The target is an antibiotic biosynthesis monooxygenase from Actinomycetes, or possibly one domain of it.

Target sequence: MSGEVRVLVHHHAEEPEEIRRAYHEVSSALAGVPGMLGNELLESVAGRPGFVVLSRWRDLRSFLAWEQGAEHRRSTAPLRPYQDRDLPVPYAIYQVSAAY

Starting nanobody, numbered sequentially along the chain: QVQLQESGGGLVQAGGSLRLSCAASGRTDSIYSMGWFRKAPGKEREFVAAIDLEDGSIYYADSVKGRFAFSRDNAKNTVYLQMNSLKPEDTAVYYCVAGTSYYGSLYIAILYKYWGQGTQVTVSS

In silico complex, binder last:
Amino acid sequence: MSGEVRVLVHHHAEEPEEIRRAYHEVSSALAGVPGMLGNELLESVAGRPGFVVLSRWRDLRSFLAWEQGAEHRRSTAPLRPYQDRDLPVPYAIYQVSAAY
Amino acid sequence: QVQLQESGGGLVQAGGSLRLSCAASGRTDSIYSMGWFRKAPGKEREFVAAIDLEDGSIYYADSVKGRFAFSRDNAKNTVYLQMNSLKPEDTAVYYCVAGTSYYGSLYIAILYKYWGQGTQVTVSS
């Protein structure tokens, strides 16, 4: 538990179904990535409209190996146009400090 | 695999200008972003400016927007940072960076795989 990483990337589109389709395409391509524990598409139900892709990683090292590797940009290409450009921090990295 | 060499730092009076350069060599076809971070004593590394090499978009930190201008020479795998209207607060070691980041992640230091050795910029009052 300690040392697990959560990466949150905010997305928005005029047509939300575009994000849902892109998410499924990206996530099906991520099968077998070392250290990835899973990911989710979160849709806002209150506050700012939009989506968050939440990925879960065993540790920071495994996430960085993937993010800095050759396949990262190709695998995420379908989602990248929908990153929320109106947010000051659309991309955040957290380490799990505690969990129950 | 990718080496980054900065140049152009120095001492300048407040209000002055400096131009930083960064030349990339090696497997430069493996990088998709280039940019600048700076580190002042007692502060965390701070994003300054970066380019997404795929679409050419350039991004600036709010603290330098309007004063700094980022540019690129594709033929030489070189990026530049023109720093105008310099303030004492701009005093820092400036690092050239390169990696695979894109818009949403260009300002996150830990995502950059390649770092230059840094060039000192000192702005006196």

Every structure and outcome here comes from computation, and no affinity has been measured.

Problem: Each variant is compared with the template, the best design so far, initially the starting nanobody. In the binder's CDR3 loop, the backbone of G104 hydrogen-bonds to the target's Q83. Is G104→I predicted to help or hurt?

Solution: It hurts badly, leaving no reliable model of the complex. A branched side chain may restrict this version of the loop, but there are no contacts to confirm that.

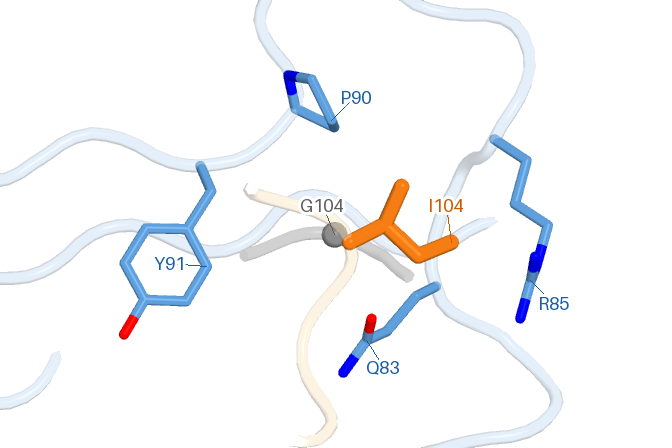
G104→I beside target Q83, R85, P90 and Y91, with the old side chain gray, the new one orange and the target's residues blue. The close-ups each come from a single predicted structure, whose polar contacts are dashed; only those that persist from model to model count as bonds in the text.

Problem: At the same binder position, facing target Q83, is G104→N a predicted upgrade over the template?

Solution: No, it's a downgrade. N104 hydrogen-bonds to Q83 and rests against Q83 and P90. However, binder E54 loses its salt bridge to target R80, and binder Y59 and Y103 lose their hydrogen bonds to target R85. Those losses probably outweigh the local gain.

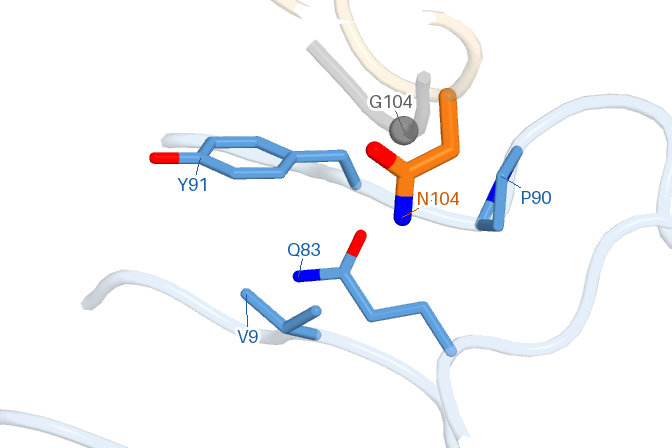
G104→N with target V9, Q83, P90 and Y91.

Problem: Binder Y107, in CDR3, lies against target V89. Is the predicted effect of Y107→W on affinity enhancing, neutral or detrimental?

Solution: Strongly detrimental. No dependable pose emerges, perhaps because the rigid double ring fits poorly beside this target loop.

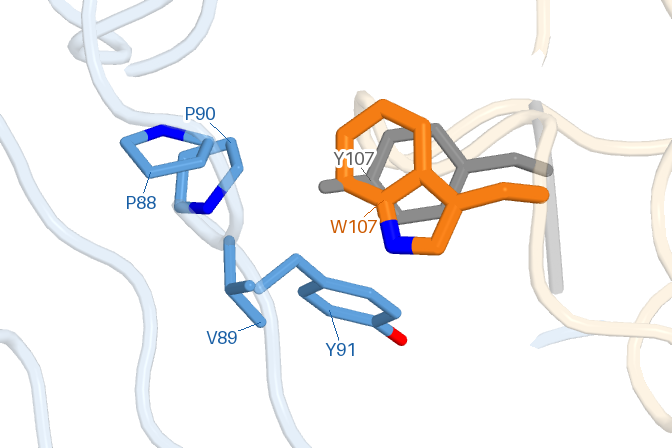
Y107→W with target P88, V89, P90 and Y91.

Problem: Binder I108, in CDR3, contacts the target's strand residues Y91 and I93. Which is predicted to bind more tightly, the I108→Q variant or the template?

Solution: The template, by far. The variant cannot be placed with confidence, plausibly because a polar amide suits this hydrophobic patch poorly.

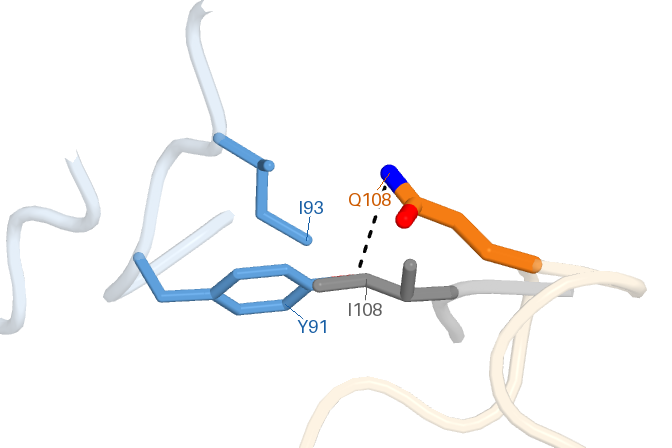
I108→Q with target Y91 and I93.

Problem: Binder S105, in CDR3, sits against target Y91. If we make S105→Y, do we lose predicted affinity?

Solution: Yes, it falls sharply, and the binding pose becomes uncertain. There may be too little room for a ring.

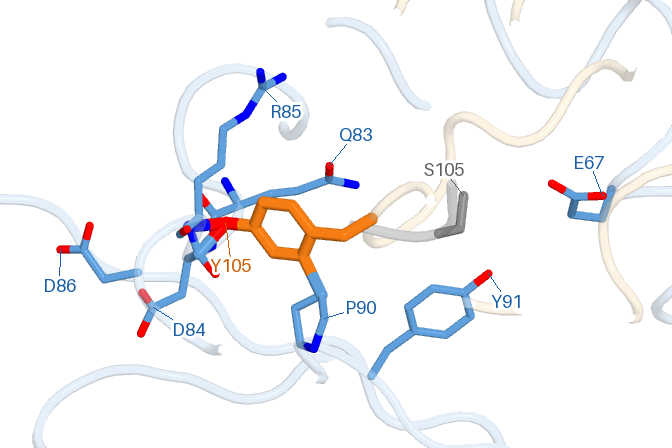
S105→Y with target E67, Q83, R85, P90 and Y91.

Problem: Take the same binder serine beside target Y91. Does S105→I help or hurt predicted binding?

Solution: It hurts greatly, again without a trustworthy pose. Both aromatic and aliphatic replacements fare poorly, suggesting a need for serine's small size or its hydroxyl placement.

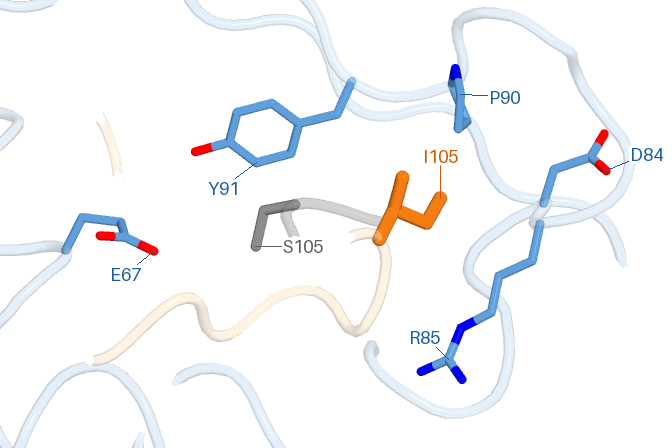
S105→I with target E67, R85, P90 and Y91.

Problem: In the binder's CDR3, Y103 leans on target R85 and hydrogen-bonds to its backbone. Binder L111 contacts target F63, E67, Y91 and I93, and its backbone bonds to Q68. Is Y103→R with L111→V a predicted upgrade?

Solution: No, it's a steep downgrade, with no credible complex. Arginine could repel R85, and the shorter valine could leave a gap, but neither edit can be blamed separately.

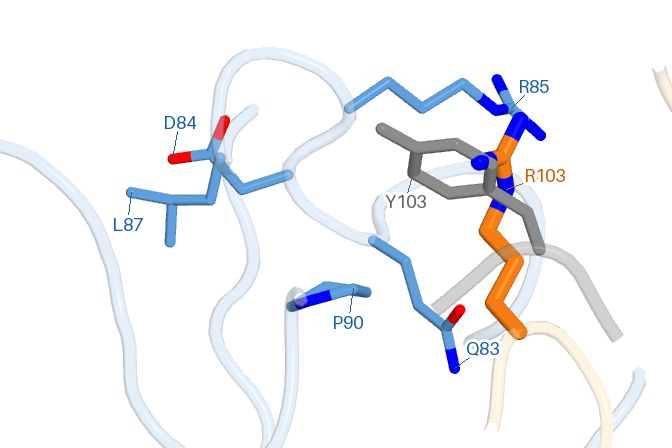
Y103→R with target Q83, D84, R85 and P90.

Problem: Binder Y32, in CDR1, rests on target R73, while binder Y102, in CDR3, lies against target H72, R80 and Q83. How would you classify the predicted effect of Y32→W with Y102→D?

Solution: Enhancing, and this variant becomes the template. W32 still rests on R73. D102 stays against R80, now forming a salt bridge with it, and hydrogen-bonds to Q83. In the binder's CDR2, D55 gains a salt bridge and S57 a hydrogen bond to target R85, although binder I110 leaves target L60. An acid likely suits this arginine-rich surface, and a broad ring can cover an arginine, but the edits share the credit.

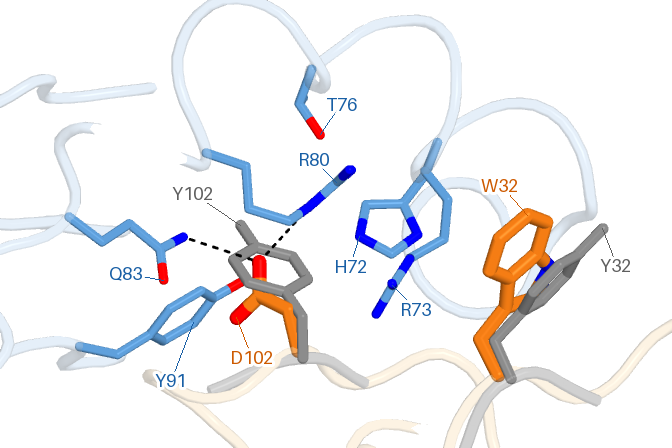
Y32→W and Y102→D with target H72, R73, R80 and Q83.

Problem: Binder D52, in CDR2, forms a salt bridge with target R73. Which should bind more tightly in the prediction, the D52→L variant or the template?

Solution: The template does. L52 makes no lasting contact with the target. Binder E54 also loses its bridge to target R80, and binder D55 and S57 release target R85. The aspartate may help position the whole loop.

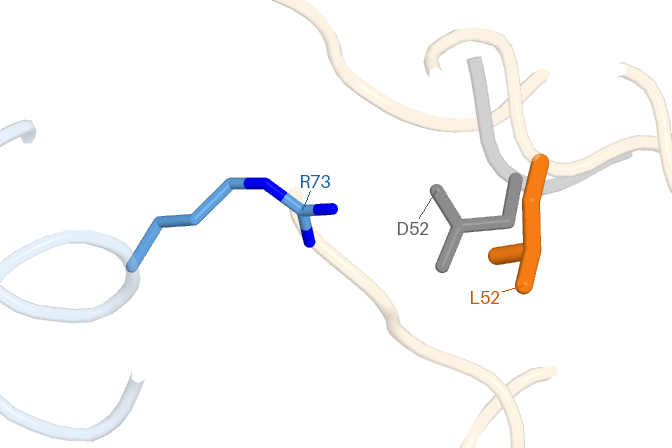
D52→L with target R73.

Problem: Binder G104 still bonds to target Q83 through its backbone. If we make G104→Y, do we lose predicted affinity?

Solution: Yes, it falls. Y104 contacts Q83 and R85 and hydrogen-bonds to R85, but the binder's E54 link to R80 and its D55 and S57 links to R85 disappear. The tyrosine may engage R85 at CDR2's expense.

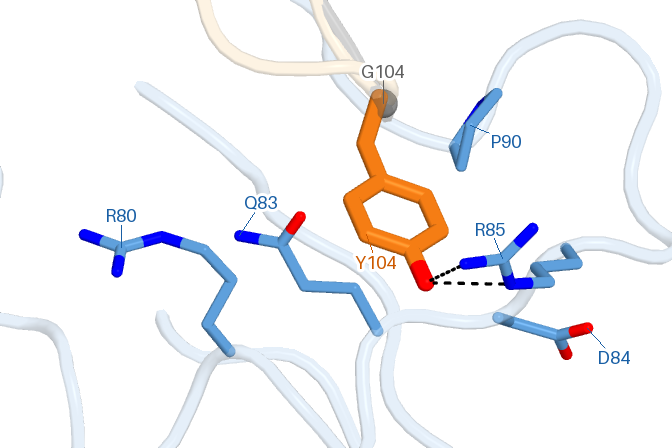
G104→Y with target R80, Q83, R85 and P90.

Problem: Binder Y112, in CDR3, only grazes target Q68. Is Y112→Q expected to help or hurt?

Solution: It hurts. Q112 remains just as peripheral. Binder Y103 gains contact with target P90, and binder K113 bonds to the backbone of Q68, but the same CDR2 links to R80 and R85 are lost. The effect seems indirect, perhaps because tyrosine supports the loop's shape.

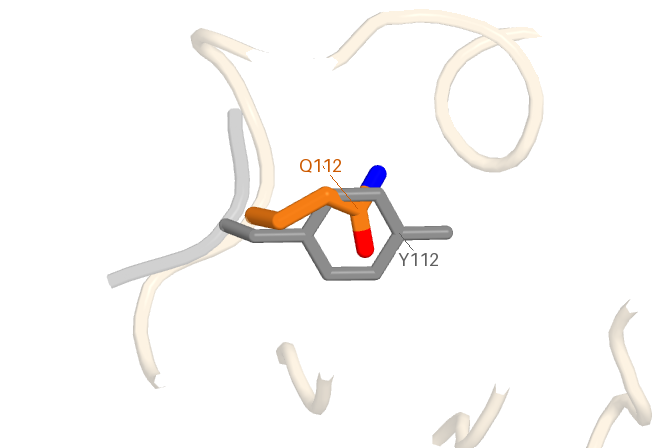
Y112→Q, with no target residue near enough to be drawn.

Problem: In CDR3, binder T100 hydrogen-bonds to target E67, including its backbone, and touches Q68. Binder D102 pairs with target R80 and bonds to Q83. Is T100→I with D102→E an upgrade in predicted binding?

Solution: No, it's a major downgrade, without a convincing pose. Isoleucine removes a hydrogen-bonding hydroxyl, and glutamate moves the charge farther out. Either or both could be responsible.

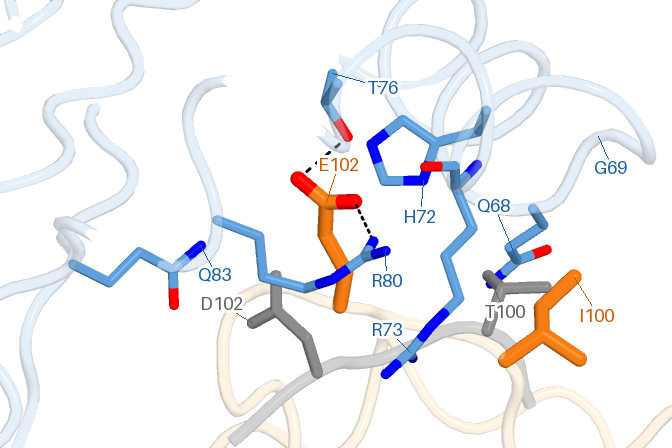
T100→I and D102→E with target Q68, H72, R73, R80 and Q83.

Problem: The backbone of binder S101, in CDR3, hydrogen-bonds to target R73. Is the computed effect of S101→R enhancing, neutral or detrimental?

Solution: Severely detrimental, and no reliable complex is found. A long, positive side chain may be crowded here or repelled by the target's arginines.

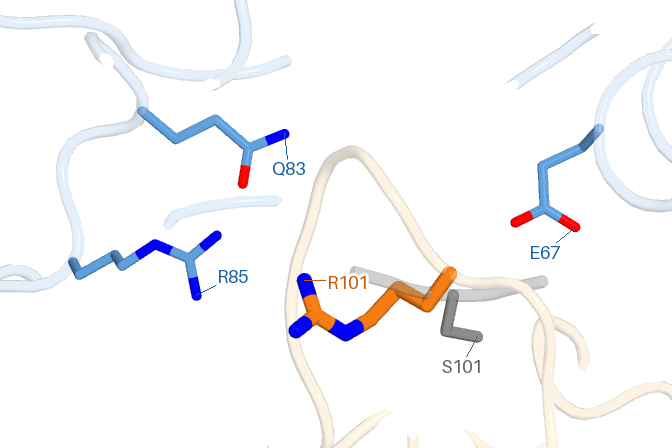
S101→R with target E67, Q83 and R85.

Problem: Binder D52 pairs with target R73, and binder Y112 brushes target Q68. Which has the tighter modelled binding, the template or the variant with D52→Y and Y112→N?

Solution: The template, by a wide margin, and the variant's pose is unresolved. Other replacements at each position also hurt, so both the lost charge and the lost ring at 112 may contribute.

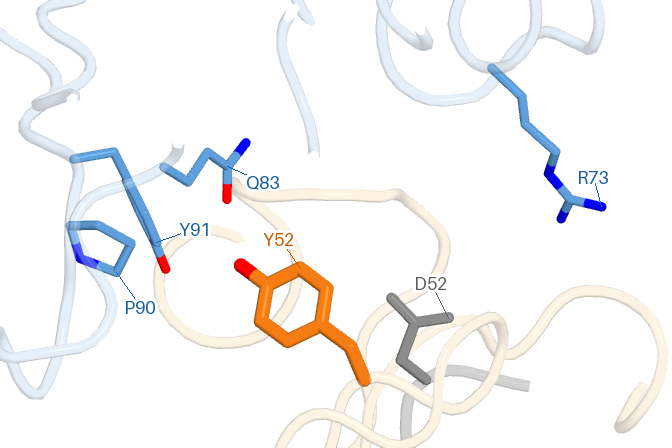
D52→Y with target R73, Q83, P90 and Y91.

Problem: In this template, binder I108 rests on target Y91. Does I108→P cost predicted affinity?

Solution: Yes, a great deal, and no pose can be trusted. Proline may distort the backbone and, like glutamine, fail to reproduce isoleucine's hydrophobic fit.

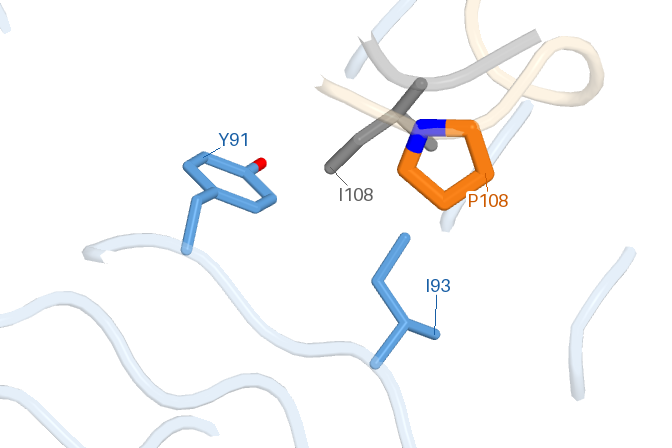
I108→P laid onto the earlier design's pose, with target Y91 and I93.

Problem: Return to binder G104 and its backbone bond to target Q83. With W32 and D102 in the template, does G104→I help or hurt predicted binding?

Solution: It helps, and the edit is carried forward. I104 nestles against target Q83, R85, P90 and Y91. Binder D102 adds a salt bridge to target R73, while binder Y107 leaves target V89. Isoleucine appears to fill this site while sparing the R85 bonds that tyrosine disrupted. The same edit was very harmful in the starting design, so its benefit seems to depend on W32, D102 or both. Perhaps removing the bulky Y102 lets the loop settle differently.

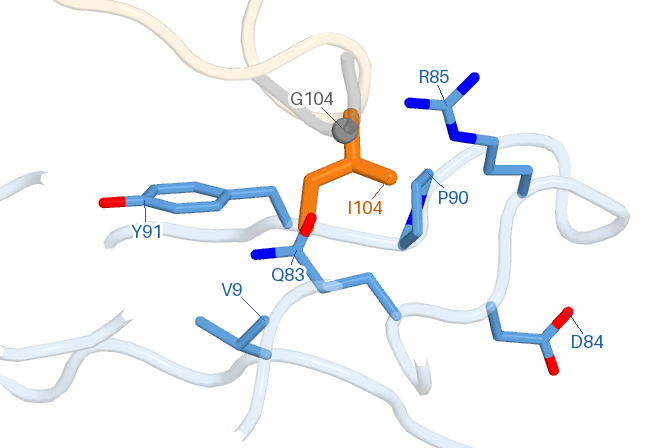
G104→I with target Q83, R85, P90 and Y91.

Problem: Binder Y107 now touches target P90 and hydrogen-bonds to the backbone of Y91. Is Y107→R a predicted upgrade?

Solution: Yes, it's an upgrade, and it joins the template. R107 gives up those contacts and hydrogen-bonds to the backbone of target P88, while the backbone of binder T100 gains a bond to target H72. Flexible arginine may reach a backbone carbonyl more easily than a rigid ring can.

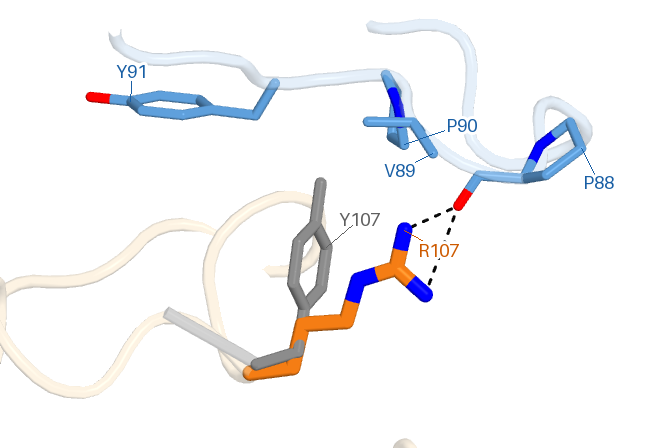
Y107→R with target P88, V89, P90 and Y91.

Problem: Binder W32 lies against target R73. How would you classify the predicted effect of W32→L?

Solution: Highly detrimental, with no well-defined pose. Tyrosine and tryptophan both contacted R73, suggesting that an aromatic face against the arginine matters more than hydrophobicity alone.

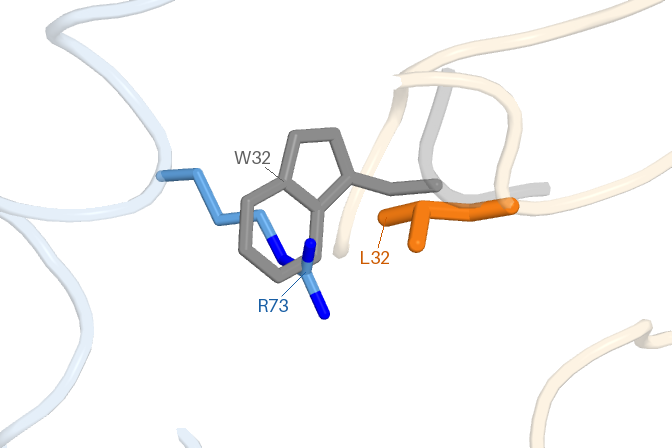
W32→L with target R73.

Problem: Binder D102 forms salt bridges with target R73 and R80, lies against R80 and Q83, and hydrogen-bonds to Q83. Which is predicted to bind more tightly, the D102→Y variant or the template?

Solution: The template, by a long way. Restoring the original tyrosine leaves no dependable complex. This isolates the value of D102 in the present design: tyrosine cannot form its salt bridges and may also crowd the loop now that I104 is in place.

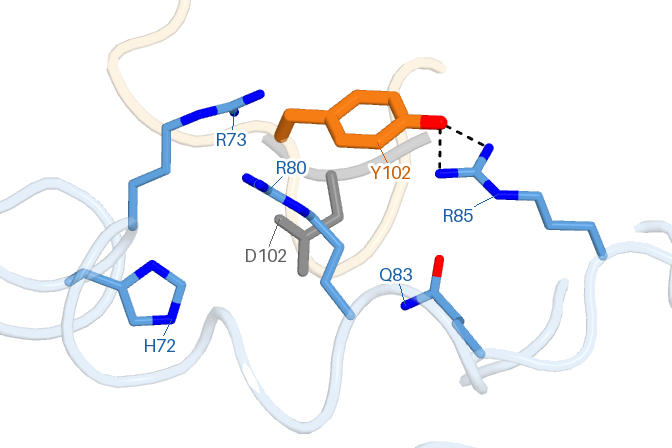
D102→Y with target H72, R73, R80, Q83 and R85.

The best design overall carries Y32→W, Y102→D, G104→I and Y107→R. It has a confidently modelled interface and is predicted to bind far better than the starting nanobody.

Final sequence: QVQLQESGGGLVQAGGSLRLSCAASGRTDSIWSMGWFRKAPGKEREFVAAIDLEDGSIYYADSVKGRFAFSRDNAKNTVYLQMNSLKPEDTAVYYCVAGTSDYISLRIAILYKYWGQGTQVTVSS

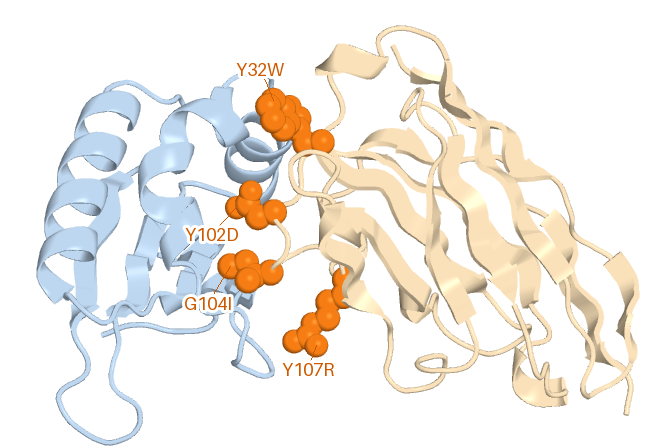
The whole final complex, with the target pale blue, the binder pale orange and the side chains that differ from the start as orange spheres.

The predictions favor a binder that meets the target's arginines with acids and aromatic rings. Binder D52, E54 and D102 pair with target R73, which also lies against binder W32, and D102 reaches target R80 as well. Target R85 takes a salt bridge from binder D55, a hydrogen bond from S57 and contact from the ring of Y103.

Around target Y91, the models favor well-fitted aliphatic side chains at binder 108 and 111, a small serine at 105, and isoleucine at 104 once W32 and D102 are present. Binder I110 covers target L60 and L64, and L111 reaches target F63. Hydrogen bonds complete the interface, from binder T100 to target E67 and from binder R107 to the backbone of target P88. Binder Y112 is worth keeping despite its minimal contact.

The predictions argue against removing the acid at binder 52 or 102, losing the ring at 32, enlarging 105, or placing arginine at 101, tryptophan at 107, or glutamine or proline at 108. They also disfavor new contacts gained at the cost of existing bonds to target R85.